# Nanobody design against a Leucothrix HPt domain

The starting design is a 114-residue nanobody set against a mostly helical surface of an HPt domain-containing protein from Leucothrix. All structures and binding effects here are computed, not measured. Numbering is sequential along each chain, not an antibody scheme.

Target: MDDLLDTATFDGMKELLEDEFPSFLEMFFSENQDALDRIKTGLSDSNADEIRAAAHNLKSSTGYLGAMKLSELAKHMEEKAAAGDISGLDSVYTQAQTMLDTIKTQVS

Starting nanobody: DVQLQESGGGLVQAGGSLRLSCAASGSIDDLFLLGWWRQAPGKEREFVARIVSSGFIRLADSVKGRFTISIDSAENTLALQMNRLKPEDTAVYYCFAYKGTEYWGQGTQVTVSS

The binder's Phe32 and Leu33 (CDR1) and Phe96 and Tyr98 (CDR3) cover a largely nonpolar target patch around Met13, Leu16 and Leu17. In CDR2, Phe56 lies against the target's Phe24 and Met27, Ser53 hydrogen-bonds to its Tyr64, and Arg50 and Arg58 meet its acidic Asp19–Glu20 stretch. All mutations are in the binder.

## 1. Positions 58 and 98

Arginine 58, salt-bridged to target Asp19 and Glu20, goes to lysine. Tyrosine 98, which packs on Gly12, Met13 and Leu16 and hydrogen-bonds to the Ala8 backbone, goes to phenylalanine. Predicted binding improves, making this the current lead. Lys58 pairs with Glu18, and Phe98 trades the hydrogen bond for contact with Thr9. Either change could be responsible.

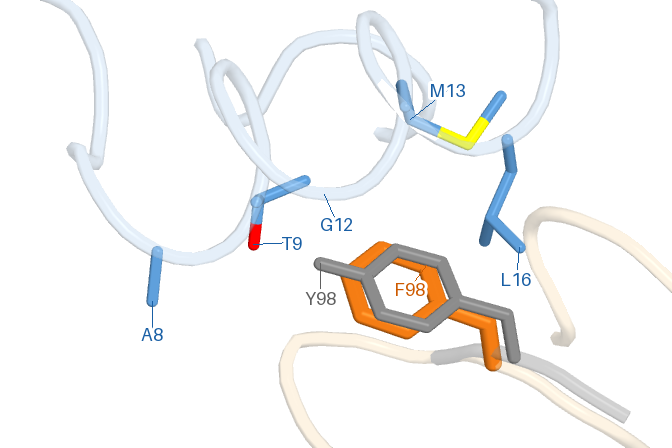
Tyrosine 98 to phenylalanine near target Ala8, Thr9, Met13 and Leu16, with the old side chain gray, the new orange and target residues blue. These views use one predicted model apiece and draw its polar contacts as dashes; some don't hold up in repeat predictions, and the text doesn't count them.

## 2. Positions 52 and 58

Valine 52, against target Met13 and Tyr64, goes to alanine, and lysine 58, paired with Glu18, returns to arginine. For this variant, computed affinity declines sharply. No reliable pose emerges, so contacts cannot explain the drop.

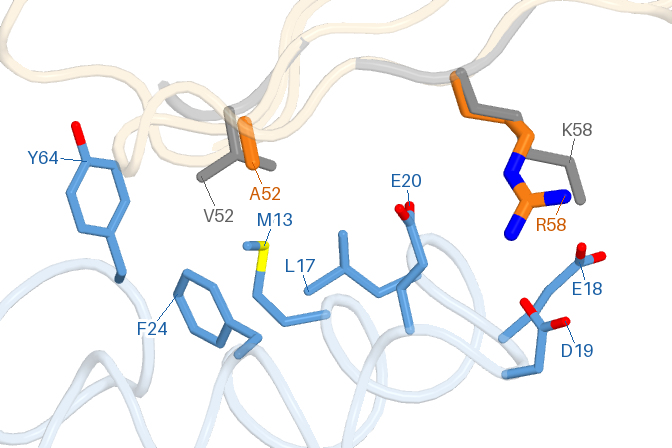
Valine 52 to alanine and lysine 58 to arginine, overlaid on the earlier pose near target Met13, Glu18 and Tyr64.

## 3. Positions 55 and 56

Glycine 55, without steady contact, goes to serine, and phenylalanine 56, on target Glu20, Ser23, Phe24 and Met27, to leucine. The prediction: essentially no change in binding, and the current lead stays. Leu56 meets Leu17, Glu20 and Phe24, while Ser55 grazes Met27. The new contacts may offset those lost.

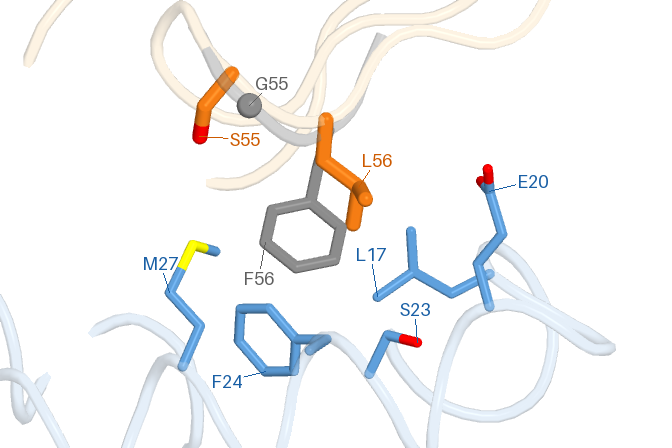
Glycine 55 to serine and phenylalanine 56 to leucine near target Leu17, Phe24 and Met27.

## 4. Positions 52 and 100

Valine 52, on target Met13 and Tyr64, goes to isoleucine, and glycine 100, skimming Ala8 and Thr9, to tyrosine. With both in place, the binder is predicted to bind far more loosely. Ile52 reaches Leu17, Phe24 and Tyr64, and Tyr100 meets Thr9 and Met68. These contacts do not explain the loss, though added bulk or the loss of a flexible glycine might.

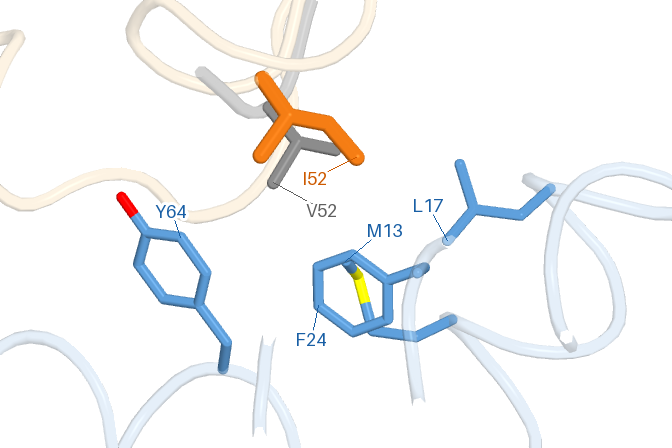
Valine 52 to isoleucine near target Met13, Leu17, Phe24 and Tyr64.

## 5. Positions 52 and 54

Valine 52, again leaving Met13 and Tyr64, goes to alanine, and serine 54, with no steady target contact, to leucine. This binder is expected to stick far better and becomes the current lead. Ala52 only brushes Leu17, but Leu54 nestles among Phe24, Met27, Phe28, Glu31 and Tyr64. Covering this mostly hydrophobic patch plausibly helps, though the step does not separate the mutations.

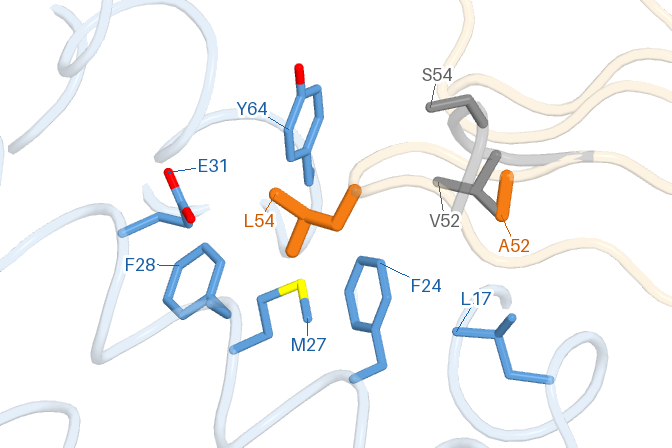
Serine 54 to leucine and valine 52 to alanine near target Phe24, Met27, Phe28 and Tyr64, with the old binder overlaid on the new pose.

## 6. Position 54

Leucine 54, in the patch around target Phe24 and Phe28, goes to valine. Modelled binding worsens. Val54 makes no steady contact, although the binder's Leu33 picks up Met13. Valine is also hydrophobic, so leucine's longer reach appears to matter.

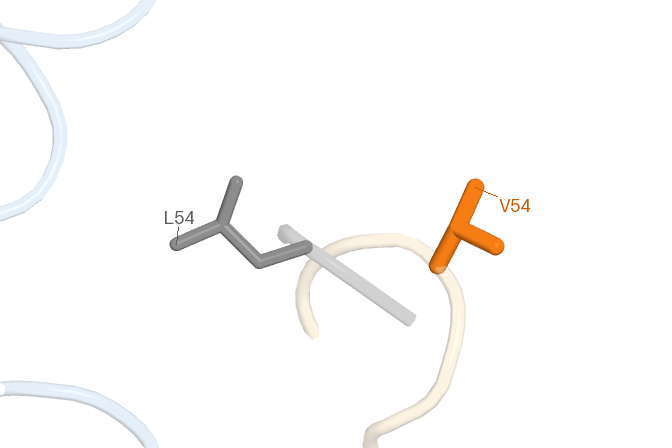
Leucine 54 to valine, with the old binder overlaid on the new pose and no target residue near enough to draw.

## 7. Positions 50 and 57

Arginine 50, which lies on target Leu17 and salt-bridges Glu20, goes to lysine. Isoleucine 57, grazing Glu20, goes to leucine. Predicted affinity declines. Leu57 still grazes Glu20, but Lys50 only hydrogen-bonds to the Leu16 backbone, and Lys58 loses its Glu18 pairing. The lost salt bridges are a likely cause.

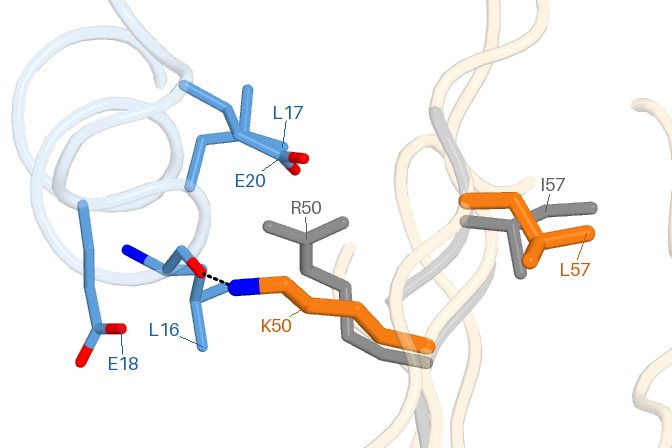
Arginine 50 to lysine and isoleucine 57 to leucine near target Leu16, Leu17, Glu18 and Glu20.

## 8. Position 56

Phenylalanine 56, spanning target Glu20, Ser23, Phe24 and Met27, goes to tryptophan. The computed result: a much worse binder. Trp56 keeps these contacts except Glu20, and the binder's Leu54 loses Phe28. The larger ring may disturb the fit of its neighbor.

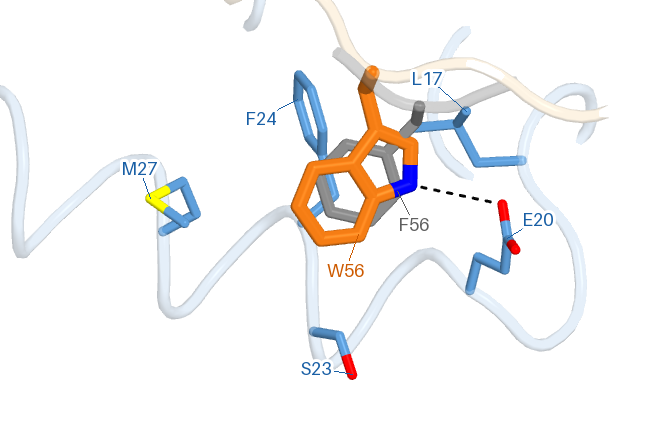
Phenylalanine 56 to tryptophan near target Glu20, Ser23, Phe24 and Met27.

## 9. Positions 33 and 54

Leucine 33, on target Leu16 and Leu17, goes to methionine, and leucine 54, in the Phe24–Phe28 patch, to glycine. So altered, the binder is predicted to hold the target far more loosely. Met33 keeps both contacts and adds Met13, whereas Gly54 only skims Met27. Given step 6, the vacated patch is the likelier cause.

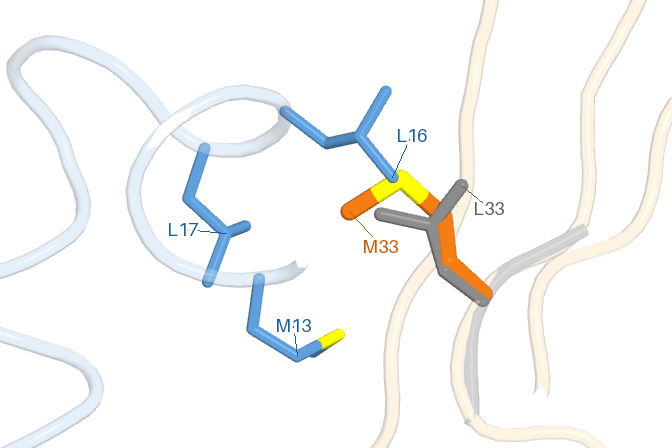
Leucine 33 to methionine near target Met13, Leu16 and Leu17.

## 10. Position 50

Arginine 50, engaging target Leu17 and Glu20, goes to asparagine. This binder is expected to stick far worse than the current lead. Asn50 hydrogen-bonds to the Leu16 backbone but loses both earlier contacts. Lysine also lost them in step 7, suggesting that arginine's length and guanidinium group matter beyond charge alone.

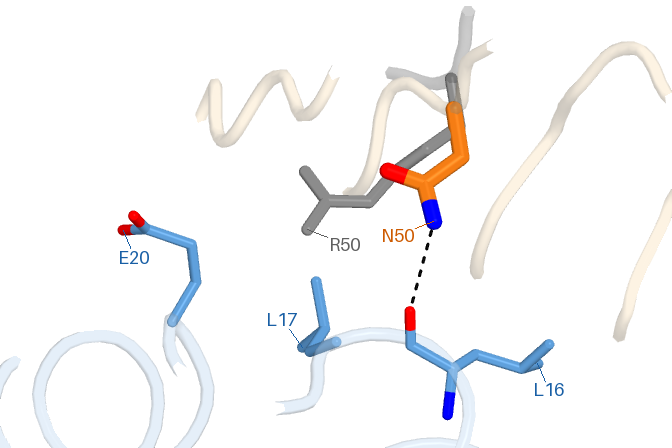
Arginine 50 to asparagine near target Leu16, Leu17 and Glu20.

## 11. Positions 32 and 57

Phenylalanine 32, against target Thr9, Met13, Gly63 and Tyr64, goes to threonine, and isoleucine 57, skimming Glu20, to asparagine. Predicted binding worsens. Thr32 retains only Met13 and Tyr64, and Asn57 has no steady contact. Leu33 swaps Leu17 for Met13, and Lys58 loses Glu18. Reduced packing probably contributes, but neither mutation is isolated.

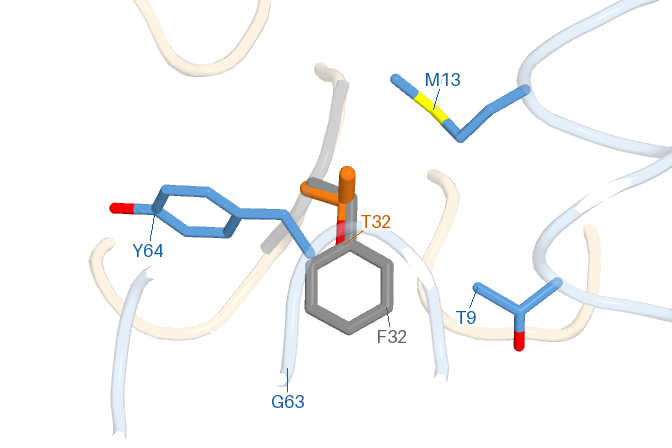
Phenylalanine 32 to threonine near target Thr9, Met13, Gly63 and Tyr64.

## 12. Positions 33 and 56

Leucine 33, on target Leu16 and Leu17, goes to phenylalanine, and phenylalanine 56, on the Glu20–Met27 stretch, to histidine. Computed affinity declines steeply. The model finds no dependable pose, so crowding at 33 and added polarity at 56 are only possibilities.

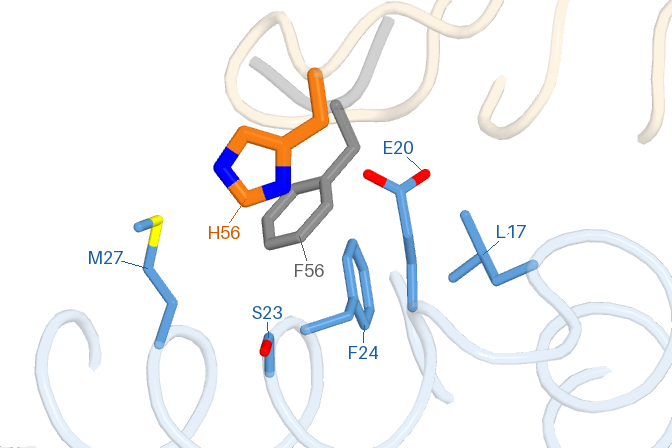
Phenylalanine 56 to histidine, overlaid on the earlier pose near target Glu20, Phe24 and Met27.

## 13. Position 56

Phenylalanine 56, resting on target Glu20, Ser23, Phe24 and Met27, goes to serine. The prediction: a far worse binder. No convincing complex forms, presumably because a small polar side chain cannot replace the ring's packing.

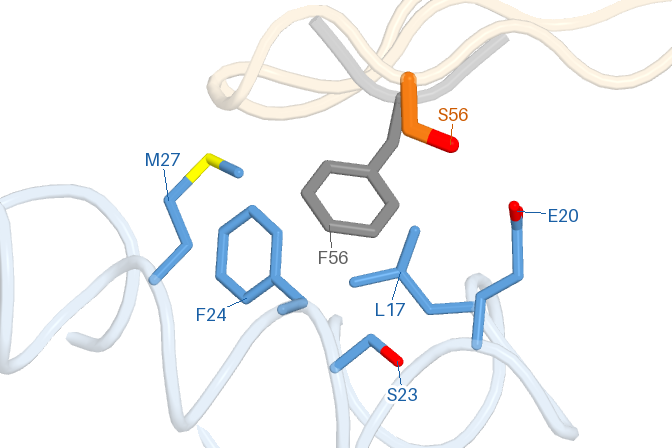
Phenylalanine 56 to serine, overlaid on the earlier pose near target Ser23, Phe24 and Met27.

## 14. Position 53

Serine 53, which now packs on target Tyr64, goes to valine. With this mutation, the binder is predicted to bind more tightly, and it becomes the current lead. Val53 touches both Tyr64 and Phe24, and the binder's framework Trp37 gains Leu16. A nonpolar side chain probably suits these aromatic rings better than a hydroxyl does.

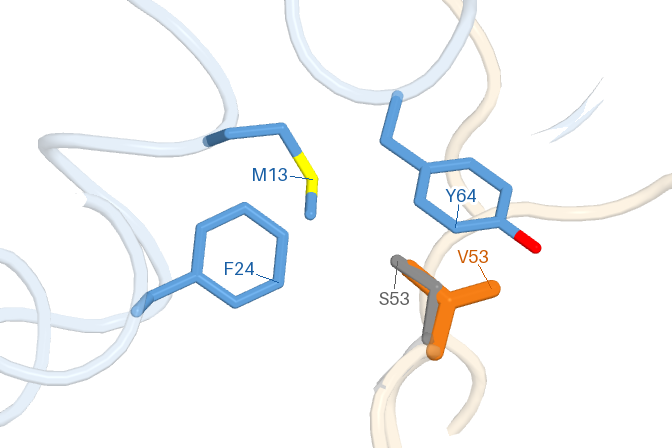
Serine 53 to valine near target Met13, Phe24 and Tyr64.

## 15. Positions 56 and 98

Phenylalanine 56, on the target's Glu20–Met27 stretch, goes to leucine. Phenylalanine 98, on Thr9, Gly12, Met13 and Leu16, returns to tyrosine. This binder is expected to stick far worse than the current lead. Leu56 meets Leu17, Phe24 and Met27, and Tyr98 hydrogen-bonds to the Ala8 and Thr9 backbone. Meanwhile, Phe32 loses Thr9, Leu33 loses Leu17 and Trp37 loses Leu16. Steps 1 and 3 cast suspicion on the tyrosine, but both involved paired mutations on earlier designs.

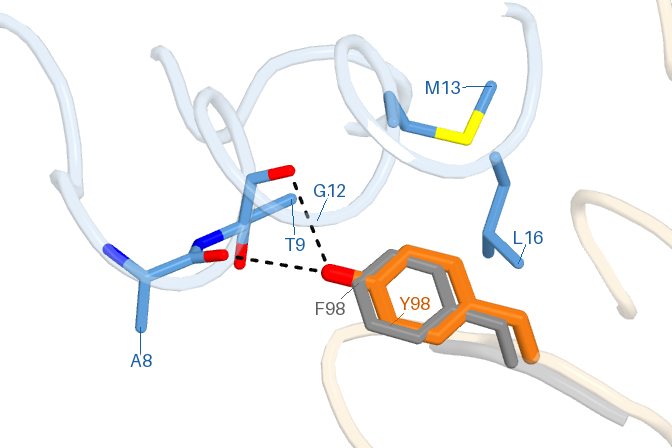
Phenylalanine 98 to tyrosine near target Ala8, Thr9, Met13 and Leu16.

## 16. Position 96

Phenylalanine 96, against target Leu16, goes to tyrosine. Modelled binding holds about steady, and the current lead stays. Tyr96 keeps the same contact, so its hydroxyl seems tolerated but unproductive.

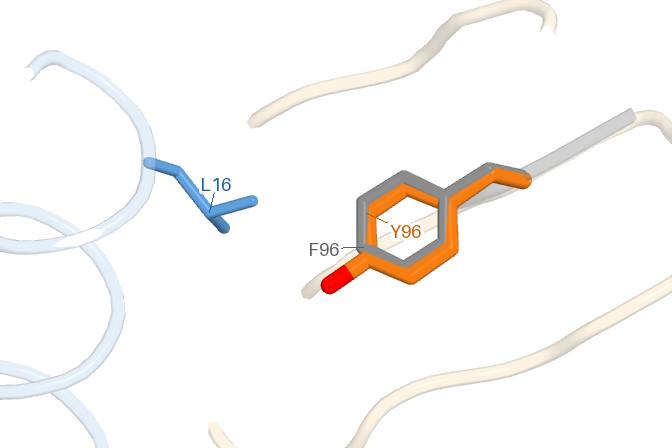
Phenylalanine 96 to tyrosine beside target Leu16.

## 17. Positions 33 and 58

Leucine 33, on target Leu16 and Leu17, goes to arginine, and lysine 58, now paired with Glu18 and Asp19, to valine. Predicted affinity declines sharply. No reliable pose results, but placing a charge against leucines and removing one beside acids could both hurt.

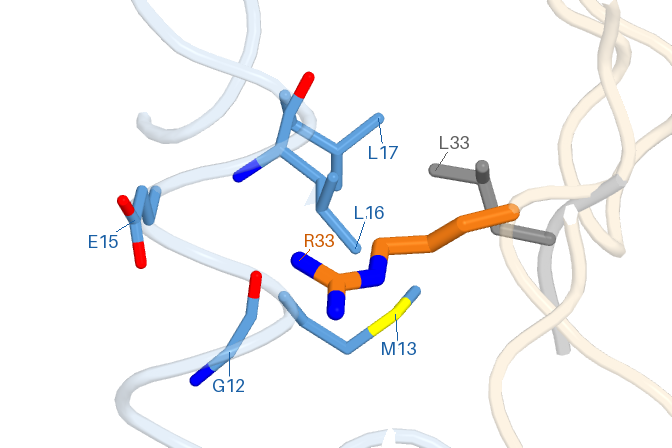
Leucine 33 to arginine, overlaid on the earlier pose near target Met13, Leu16 and Leu17.

## What the target wants

The best design comes from step 14 and is predicted to bind far better than the start, with a confidently modelled interface. It carries valine 52 to alanine, serine 53 to valine, serine 54 to leucine, arginine 58 to lysine and tyrosine 98 to phenylalanine.

Final nanobody: DVQLQESGGGLVQAGGSLRLSCAASGSIDDLFLLGWWRQAPGKEREFVARIAVLGFIKLADSVKGRFTISIDSAENTLALQMNRLKPEDTAVYYCFAFKGTEYWGQGTQVTVSS

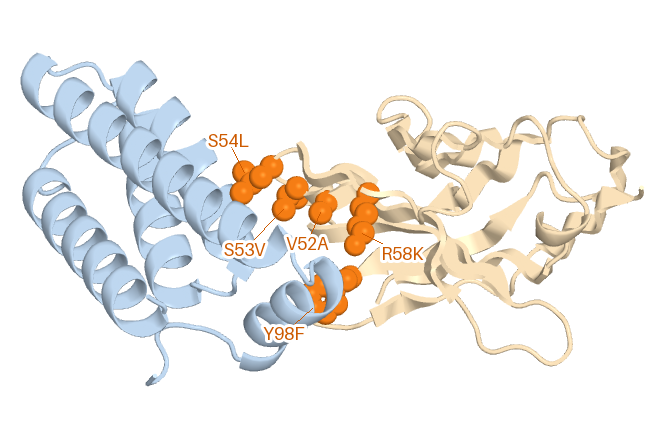
The final complex, with the target pale blue, the binder pale orange and side chains that differ from the start as orange spheres.

The predictions favor well-fitted hydrophobic side chains in CDR2: valine at 53 against target Phe24 and Tyr64, leucine at 54 reaching Phe28, and phenylalanine at 56 over Phe24 and Met27. The binder's Phe32, Leu33, Trp37, Phe96 and Phe98 cover the neighboring patch around target Met13 and Leu16, with tyrosine also tolerated at 96. At the acidic Glu18–Glu20 loop, the models favor arginine at 50 and, less certainly, lysine at 58.

The same predictions argue against shortening Leu54, replacing Arg50, or putting tryptophan or serine at 56. Paired mutations also caution against polar residues at 32 and 33 and tyrosine at 98. Extra contacts or hydrogen bonds alone do not ensure better predicted binding.